Designing a helical minibinder against a dCTP deaminase

The chemical problem at this site was to cover a surface where nonpolar side chains lay among charged groups and exposed backbone. Burying the nonpolar parts could favor binding, but any polar group stripped of water would need a new partner. The target was dCTP deaminase from a Candidatus Dojkabacteria bacterium, possibly just one domain of it, and the binder had 78 residues.

Target sequence: MILTGSQIKKEVEKGRIIIDPFSEEDIETNSYDFHIDNVLYTYKEDVLDPTKDNELVEVVIPSQGLTLSPKKIYIGKTVETIGSKYFVPIIKGRSSTGRLGIFVNITADLIDLGSIQKPTLTLHVVLPVKIYPNTKIGQVTFWVAKGIEK

Starting binder sequence: GGGGEEGEEDEEAREFKIELLEVIFENHLEDFEIALELYIRTAKSEDKNKEVLQYLLDVMAMFAQKMLNVMAKIAALQ

Predicted complex (target, then binder):
């Protein structure tokens, strides 16, 4: 059973859901909109070799925005620490950003109960797209667990 | 499986995992559909950028593979 936005807020207030930092403005009907952190990483080399360690370089999103290149893969984290011991989080990209050609590959679509972390995101863009600090990049839903975990 | 109360809770946990996998499948399907929409729009434009079209095909293939992987996980639970 999916939680409503109002129930997500209530469970955050009780400490049963962690979304830190939390803002009521980011609550939707059945989800919370999370944001991309301003520190990204991209590969130094243009040609990646899976048999080697591919060096990453830091790219910081400045206040005026960063134009992402379709020739690069960008690795980042959410601003928010997300998790719960009680409600299973499921994260995805947003359709509005997807229609701008921004596709988010999330390392773990499902976050295990008790895992509390900033999810890692891989960003792909189809065309040059400008992104700003604290851009809404995805959404999380929370689900009531049933049964015995083994 | 076991019998009685313990068997029902294991069944509920399995059914819950399947439910979550179905949500994940639908999320991947949505992303696939967005990539397809962009592909069609790009293919109809005067500036038919072939690199963009190929990239969108690769994105669609990625989400299709993610959907197949989810279906395999569901099948393994049934």
């Amino acid at each position: 059973m999916i939680l409503t936005g109002s129930q997500i807020k209530k469970e955050v207030e009780k400490g049963r859901i962690i979304i830190d930092p939390f803002s009521e403005e980011d609550i939707e009907t059945n989800s919370y909109d999370f944001h991309i952190d301003n520190v990204l990483y991209t590969y130094k080399e243009d040609v990646l070799d899976p048999t080697k360690d591919n060096e990453l370089v830091e790219v910081v999103i400045p206040s005026q925005g960063l134009t992402l290149s379709p020739k690069k893969i960008y690795i980042g984290k959410t601003v928010e620490t997300i998790g719960s011991k009680y409600f299973v989080p499921i994260i995805k990209g947003r359709s509005s950003t997807g229609r701008l050609g921004i596709f988010v590959n999330i390392t773990a679509d499902l976050i295990d109960l008790g895992s509390i972390q900033k999810p890692t995101l891989t960003l792909h863009v189809v065309l040059p797209v400008k992104i700003y600090p604290n851009t809404k990049i995805g959404q999380v839903t929370f689900w009531v667990a049933k049964g015995i975990e083994k | 499986g076991g019998g009685g109360e313990e068997g029902e809770e294991d069944e509920e946990a399995r059914e819950f995992k399947i439910e979550l996998l179905e949500v994940i499948f639908e999320n991947h399907l949505e992303d696939f559909e967005i990539a397809l929409e962009l592909y069609i729009r790009t293919a109809k434009s005067e500036d038919k950028n072939k690199e963009v079209l190929q990239y969108l095909l690769d994105v669609m293939a990625m989400f299709a593979q993610k959907m197949l992987n989810v279906m395999a996980k569901i099948a393994a639970l049934q």

All structures were computed, and every gain, loss or tie in binding was a prediction rather than a measurement.

At the start, the binder's first helix ran from the target's V88, I90 and W143, past K92, to R99 and F103. Its second helix lay against the target's F103, N105 and H124 to V126. A script chose the substitutions, and each variant was built on the best design so far and compared with it.

1. After I24K + I34W, the binder was predicted to hold the target far more loosely than the starting design did. In the first helix, I24 had rested on the target's I90, D109 and L110, and I34 on S95, G98, R99 and F103. The variant had no reliable modelled pose. A charge beside nonpolar residues or a bulky ring in a snug space could each have been responsible. Neither substitution was kept.

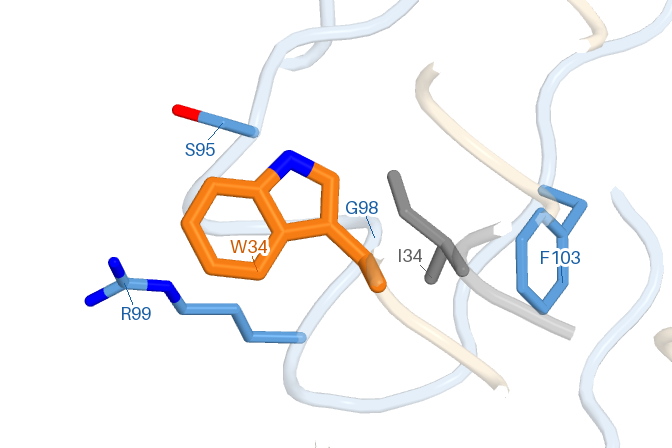
I34W beside target S95, G98, R99 and F103, with the old side chain gray, the new one orange and target residues blue. Only one of the repeated predictions is pictured each time, with dashes for its possible hydrogen bonds; some don't hold up in repeat predictions, and the text doesn't count them.

2. Per the model, I24M + V70I probably left affinity about unchanged. M24 met the same target residues as isoleucine had, I90, D109 and L110, as might be expected of another nonpolar chain. Position 70, in the second helix, had no lasting contact in either form. The hydrogen bond from binder Y55 to target H124 disappeared without apparent cost, and the starting design stayed in place.

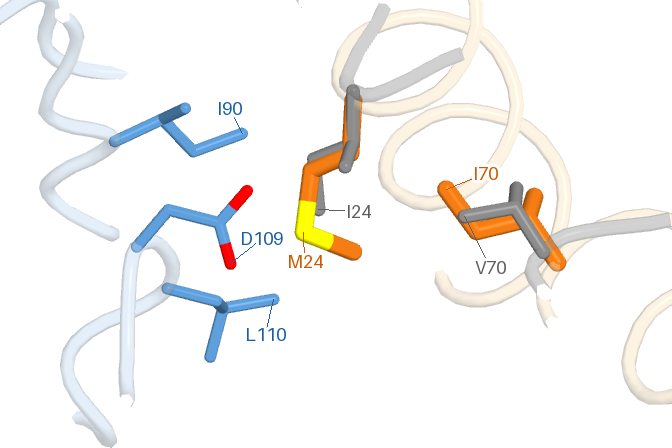
I24M + V70I, with target I90, D109 and L110.

3. With E6F + V23R, predicted binding was comparable. Position 6 sat in a loop and never settled on the target. R23 lay against the target's I90 and W143 as valine had, perhaps using the hydrocarbon part of its side chain while its charge stayed in water. Binder E19 also gained contact with W143 and a hydrogen bond to the backbone of target M1. With no net gain, the pair was dropped.

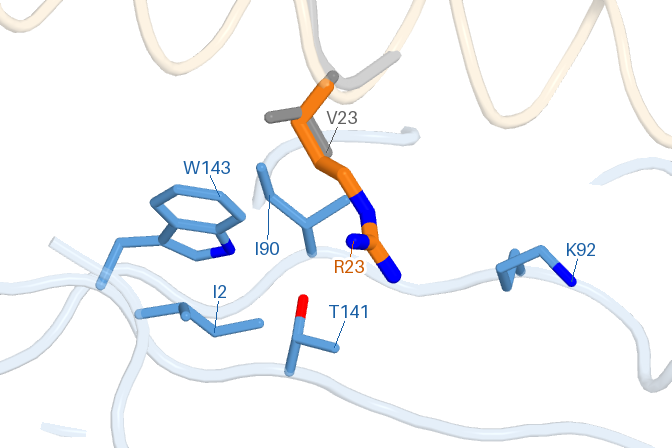
V23R among target I2, I90, K92, T141 and W143.

4. Our model suggested that L20I + L38A hindered recognition of the target. Both leucines were in the first helix, L20 in a nonpolar patch formed by the target's V88, I90, L110 and W143, and L38 against F103. The variant could not be placed with confidence. Isoleucine branches closer to the backbone and alanine is much shorter, so either might have left a gap. Both leucines stayed.

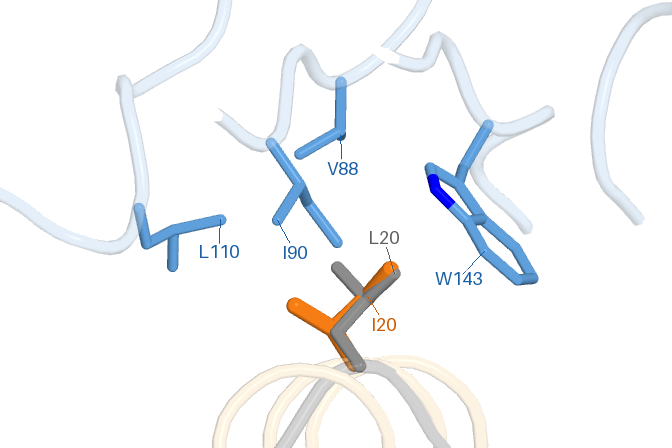
L20I with target V88, I90, L110 and W143.

5. According to the structural model, A13L + L20W decreased binding. A13, early in the first helix, had lain against the target's G147, a close approach that may have left little room for leucine. Tryptophan could likewise have overfilled the patch around L20. No dependable pose emerged to distinguish these possibilities, and the variant was set aside.

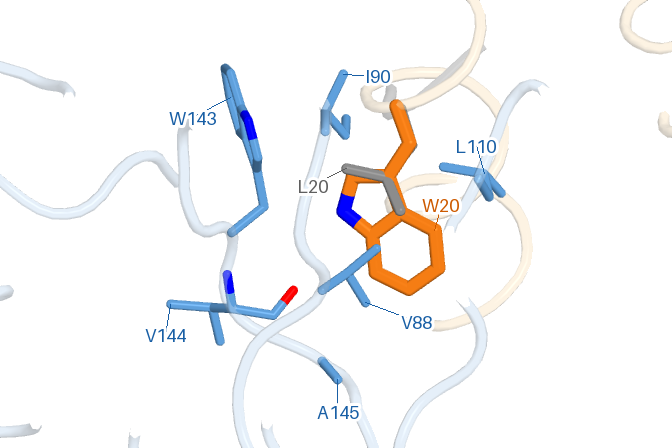
L20W with target V88, I90, L110, W143, V144 and A145.

6. After E19Q + L20F, the computed hold on the target was looser. E19 had only grazed the target's M1 and W143, whereas L20 had been well embedded. A rigid ring may have fitted that patch poorly, although the pose was too uncertain to show this and the loss of the charge at 19 could also have mattered. The starting design remained the best design so far.

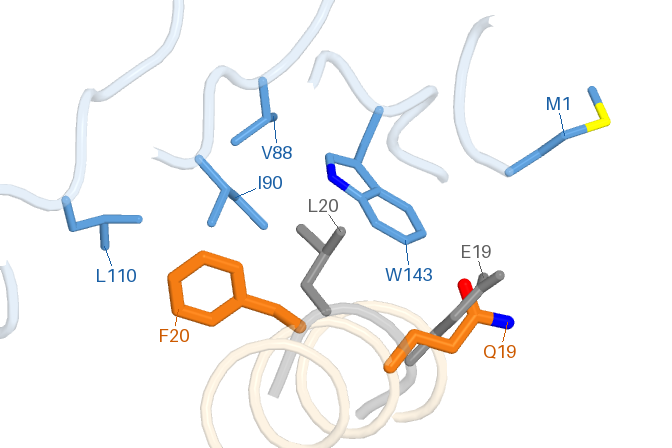
E19Q + L20F near target M1, V88, I90, L110 and W143.

7. Per the model, L20S + K66E probably lowered affinity. Small, polar S20 only brushed the target's I90 and L110 and no longer reached V88 or W143. In the second helix, K66 had donated a hydrogen bond to target N105, while E66 found no stable partner. Binder I24 also slipped off I90. Both substitutions removed interactions, so either could explain the loss, and neither was retained.

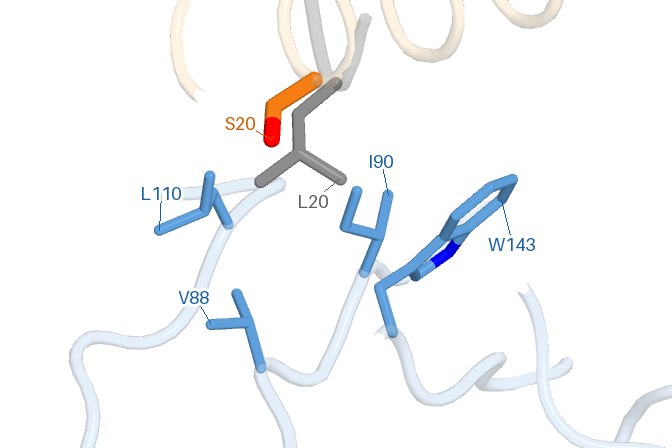
L20S with target V88, I90, L110 and W143.

8. With L20V + E30D, binding was expected to be poorer. V20 kept only the target's L110, and neighboring binder I24 lost I90 and L110. The shorter D30, midway along the first helix, preserved the salt bridge to target K92. This pair was also discarded. Every replacement of L20 had come with a second substitution, but together they suggested that leucine's particular length and shape suited the patch.

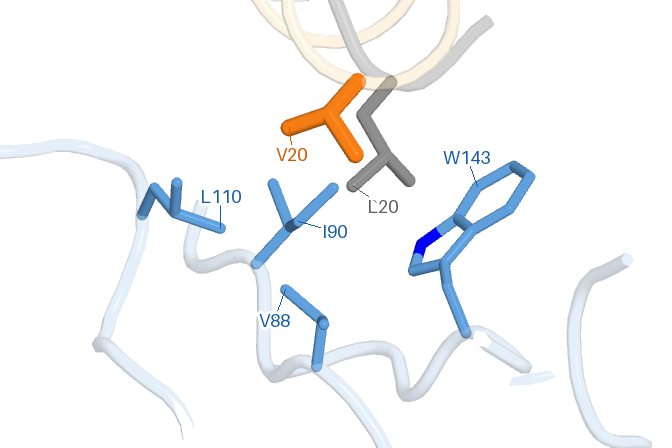
L20V with target V88, I90, L110 and W143.

9. Our model suggested that N27W + E30D weakened recognition. N27, in the first helix, had touched only the target's K92, while W27 spread over I90, I91, K92 and T141. D30 again kept its salt bridge, but the hydrogen bonds from binder Y55 to H124 and from K66 to N105 were lost. The ring may have shifted the binder, or E30D may have carried a cost that the contacts did not reveal. The variant was not adopted.

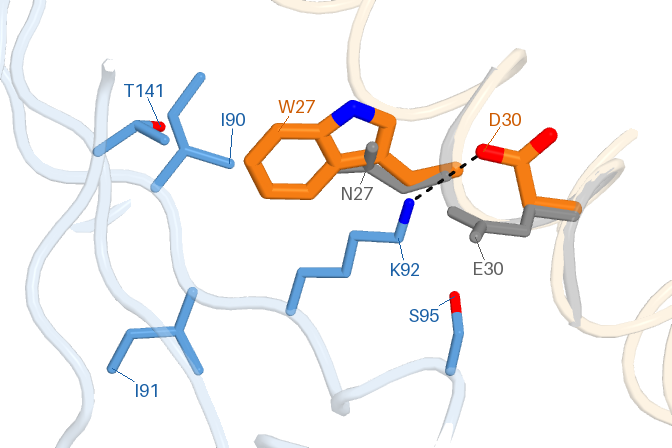
N27W + E30D with target I90, I91, K92, S95 and T141.

10. According to the structural model, I24A + Y55R increased binding. Y55, in the second helix, had hydrogen-bonded to the target's H124 and leaned on V125 and V126. R55 instead lay along P70 and V126 and hydrogen-bonded to the V126 backbone, a natural role for a long chain tipped with donors. A24 only skimmed D109, but binder L21, L38 and M62 gained contacts with L110, R99 and H124, respectively. The new hydrogen bond or a slight reseating of the helices could have helped. Both substitutions entered the best design so far.

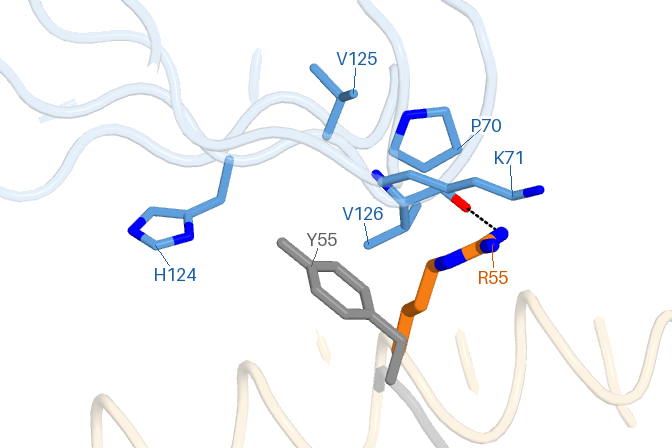
Y55R with target P70, K71, H124, V125 and V126.

11. After N27A + A35K, the binder was predicted to hold the target much more loosely than the best design so far did. N27 had touched the target's K92, and A35, further along the first helix, had sat against F103. No trustworthy pose was found. A long, charged lysine probably fitted badly where a methyl group had sufficed, though shortening residue 27 could have contributed. Neither was kept.

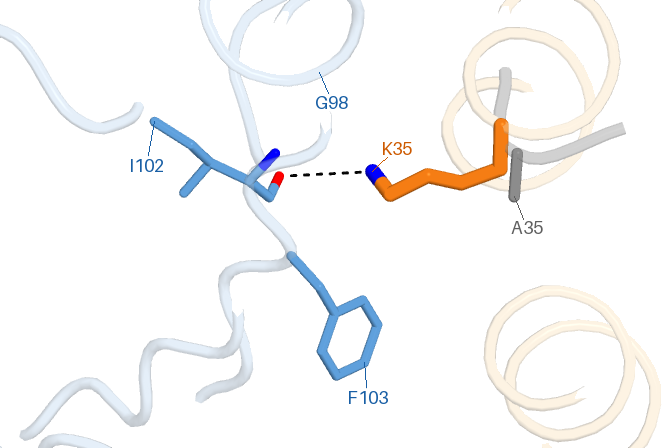
A35K beside target G98, I102 and F103.

12. Per the model, E37V + R55M probably lowered affinity sharply. V37, in the first helix, gave up the salt bridge to target R99, and binder I34 lost touch with R99 too. M55 still lay on the target's P70 and V126, but its side chain could not donate the hydrogen bond to the backbone. Nonpolar contact alone apparently did not replace these polar links, whose separate worth remained unknown. E37 and R55 stayed.

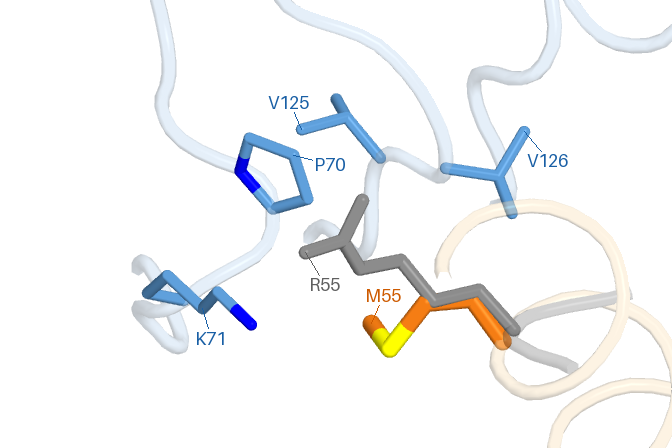
R55M with target P70, K71, V125 and V126.

13. With N27D + A35Y, predicted binding was far poorer. Aspartate at 27 might have paired with the target's K92, but the variant had no credible pose in which to check this. As in variant 11, a large residue had replaced the alanine facing target F103, suggesting crowding. Both variants also altered position 27, so the cause stayed uncertain. The pair was dropped.

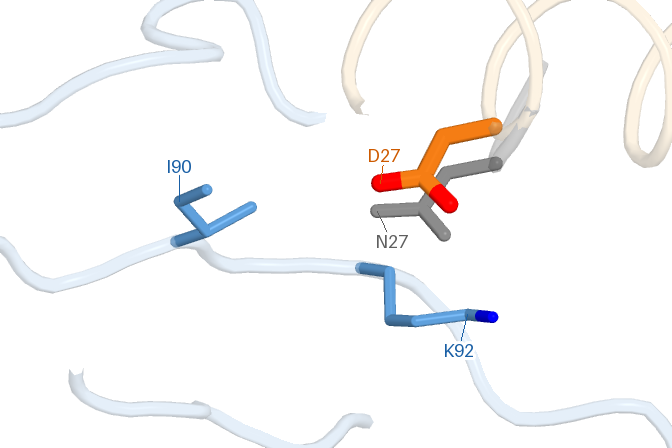
N27D near target I90 and K92.

14. Our model suggested that N27F + L38F enhanced recognition. F27 kept the contact with target K92 and added I90 and T141. L38 had by now been touching R99 and F103, whereas F38 left F103 and lay against R99, L100, G101 and V126. Binder K66 also formed a salt bridge with D109. Flat rings plausibly covered more of the target's surface at both places, though neither could be credited alone, and tryptophan at 27 had been part of a weaker variant. Both phenylalanines were carried forward.

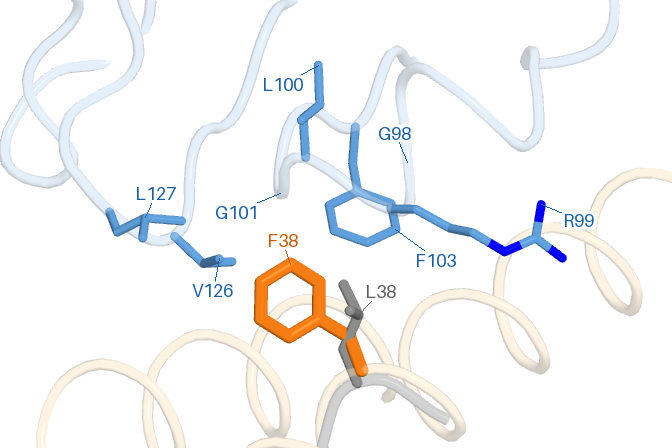
L38F with target G98, R99, L100, G101, F103, V126 and L127.

15. According to the structural model, F38M + D58N greatly decreased binding. D58, in the second helix, had made no persistent contact, while F38 had bridged the target's R99 to G101 stretch and V126. The variant's pose was unreliable. Flexible methionine probably filled that space less well than the ring, although an indirect effect of D58N could not be excluded. The variant was set aside.

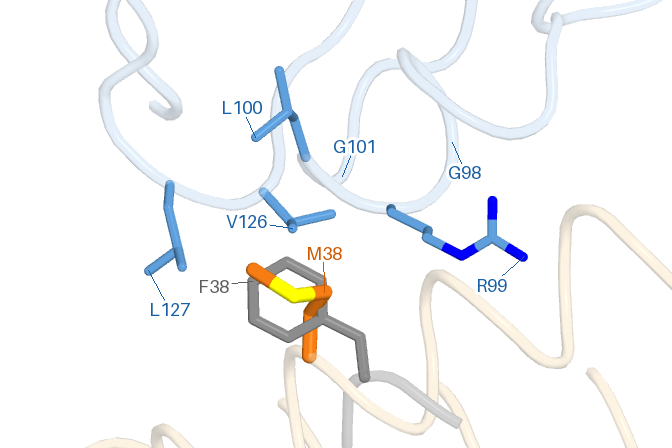
F38M with target G98, R99, L100, G101, V126 and L127.

16. After E12H + D31F, the modelled hold on the target was tighter. Position 12 had no regular contact just before or after the change. D31, in the first helix, had only grazed the target's G93 and F103, while F31 lay across K92, G93, R94, S95 and F103. Glycine leaves its backbone exposed, so a ring there may have buried surface that aspartate covered poorly. Binder K66 lost contacts with N105 and D109, yet the pair came out ahead and was kept. D31F was the likelier cause, though it was not tested alone.

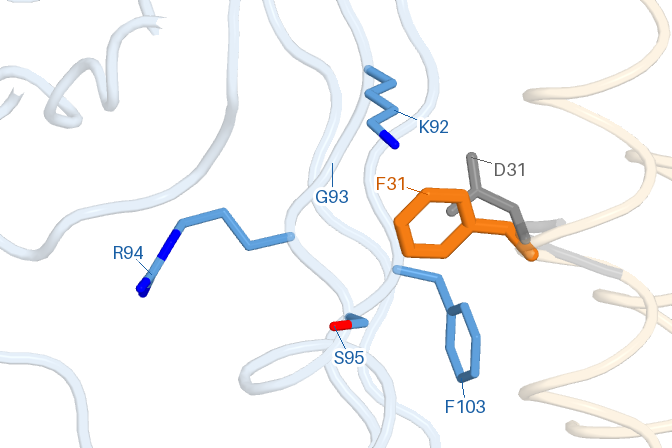
D31F with target K92, G93, R94, S95 and F103.

17. Per the model, F16A + F63T probably reduced affinity by a wide margin. F16, in the first helix, had covered the target's V88, W143, V144 and A145, whereas A16 reached only A145 and I148. In the second helix, T63 lost the contact that phenylalanine had made with F103. Binder F31 also came away from K92, R94 and S95. Removing both rings seemingly loosened the wider interface, and a new salt bridge from binder K73 to D109 did not compensate. Both rings stayed.

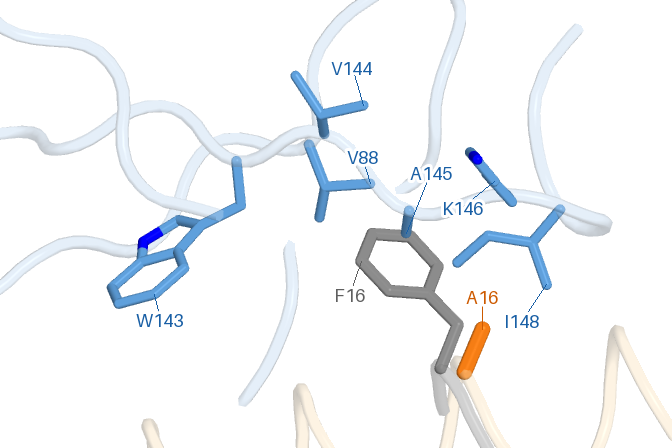
F16A with target V88, W143, V144, A145, K146 and I148.

18. With H12Y + A35L, binding was expected to be much poorer. H12 had no lasting hold on the target, while A35 had sat against F103. The model could not settle on a pose. Lysine, tyrosine and now leucine at 35 had all accompanied large predicted losses, pointing to size rather than polarity as the likely problem. Neither substitution was retained.

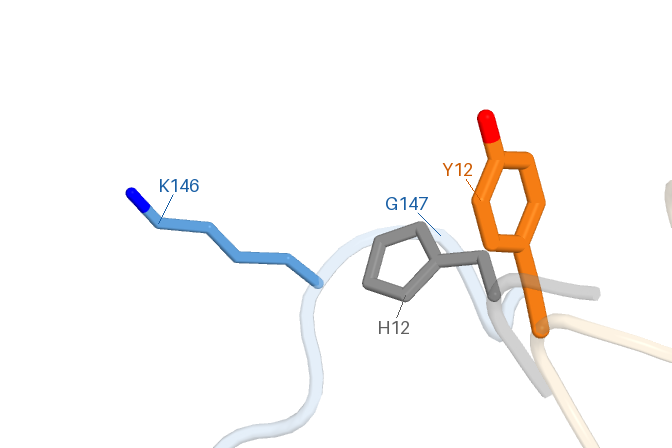
H12Y near target K146 and G147.

19. Our model suggested that V23N + L56R severely hindered recognition. V23 had rested on the target's I90 and W143, and L56, in the second helix, on F103 and V126. No convincing pose emerged. Arginine at 56 may have forced a charge into a nonpolar space. Asparagine also lacked the hydrocarbon surface that both valine and arginine had offered at 23. This pair was discarded.

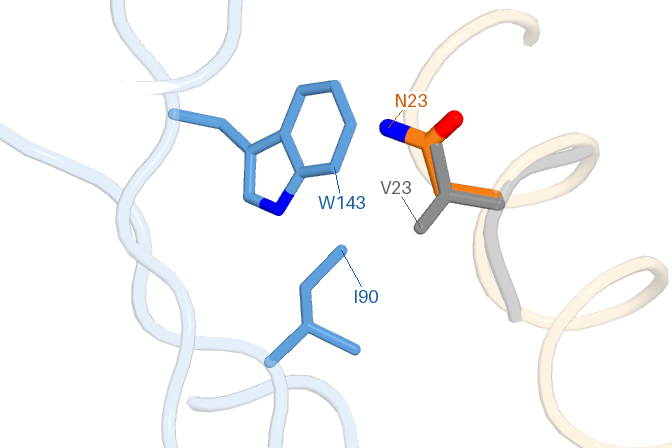
V23N, with the variant laid onto the earlier design's pose, beside target I90 and W143.

The best design overall was variant 16, which carried E12H + I24A + N27F + D31F + L38F + Y55R. It was predicted to bind far better than the starting design, and its interface was modelled with confidence.

Final binder sequence: GGGGEEGEEDEHAREFKIELLEVAFEFHLEFFEIALEFYIRTAKSEDKNKEVLQRLLDVMAMFAQKMLNVMAKIAALQ

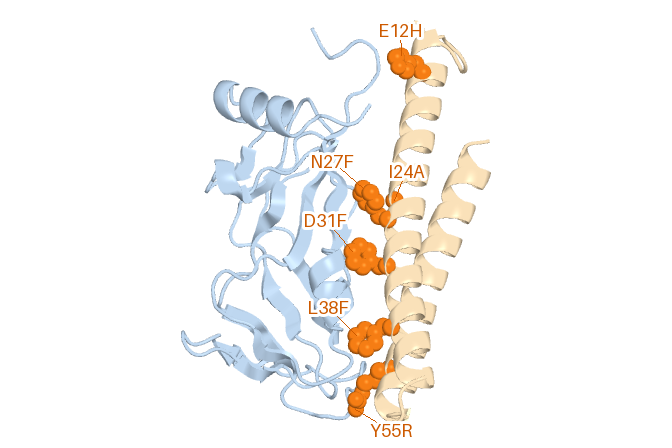
The final complex, with the target pale blue, the binder pale orange and side chains that differ from the start as orange spheres.

The predictions favored a run of well-fitted nonpolar side chains along the binder's first helix. F16, L20 and V23 covered the target's V88, I90 and W143 patch, with leucine preferred at 20. Phenylalanines at 27, 31 and 38 lay on the target's I90 and K92, its K92 to S95 stretch, and its R99 to G101 stretch with V126 and L127, respectively. Target F103 was a hub, surrounded by binder F31, I34, a small A35, L56, V59 and F63.

The favored polar groups had definite partners: binder H28 with target D109, E30 with K92, K66 with N105, and R55 with the V126 backbone. Position 55 seemed to suit a long hydrogen-bond donor, while position 24 accepted methionine or alanine.

Because substitutions came in pairs, the cautions were inferences too. The predictions argued against enlarging A35, reshaping L20, giving up the rings at 16, 38 and 63, or removing the polar groups at 37 and 55 together. They also disfavored variants with extra bulk at 34 or a positive charge at 24 or 56.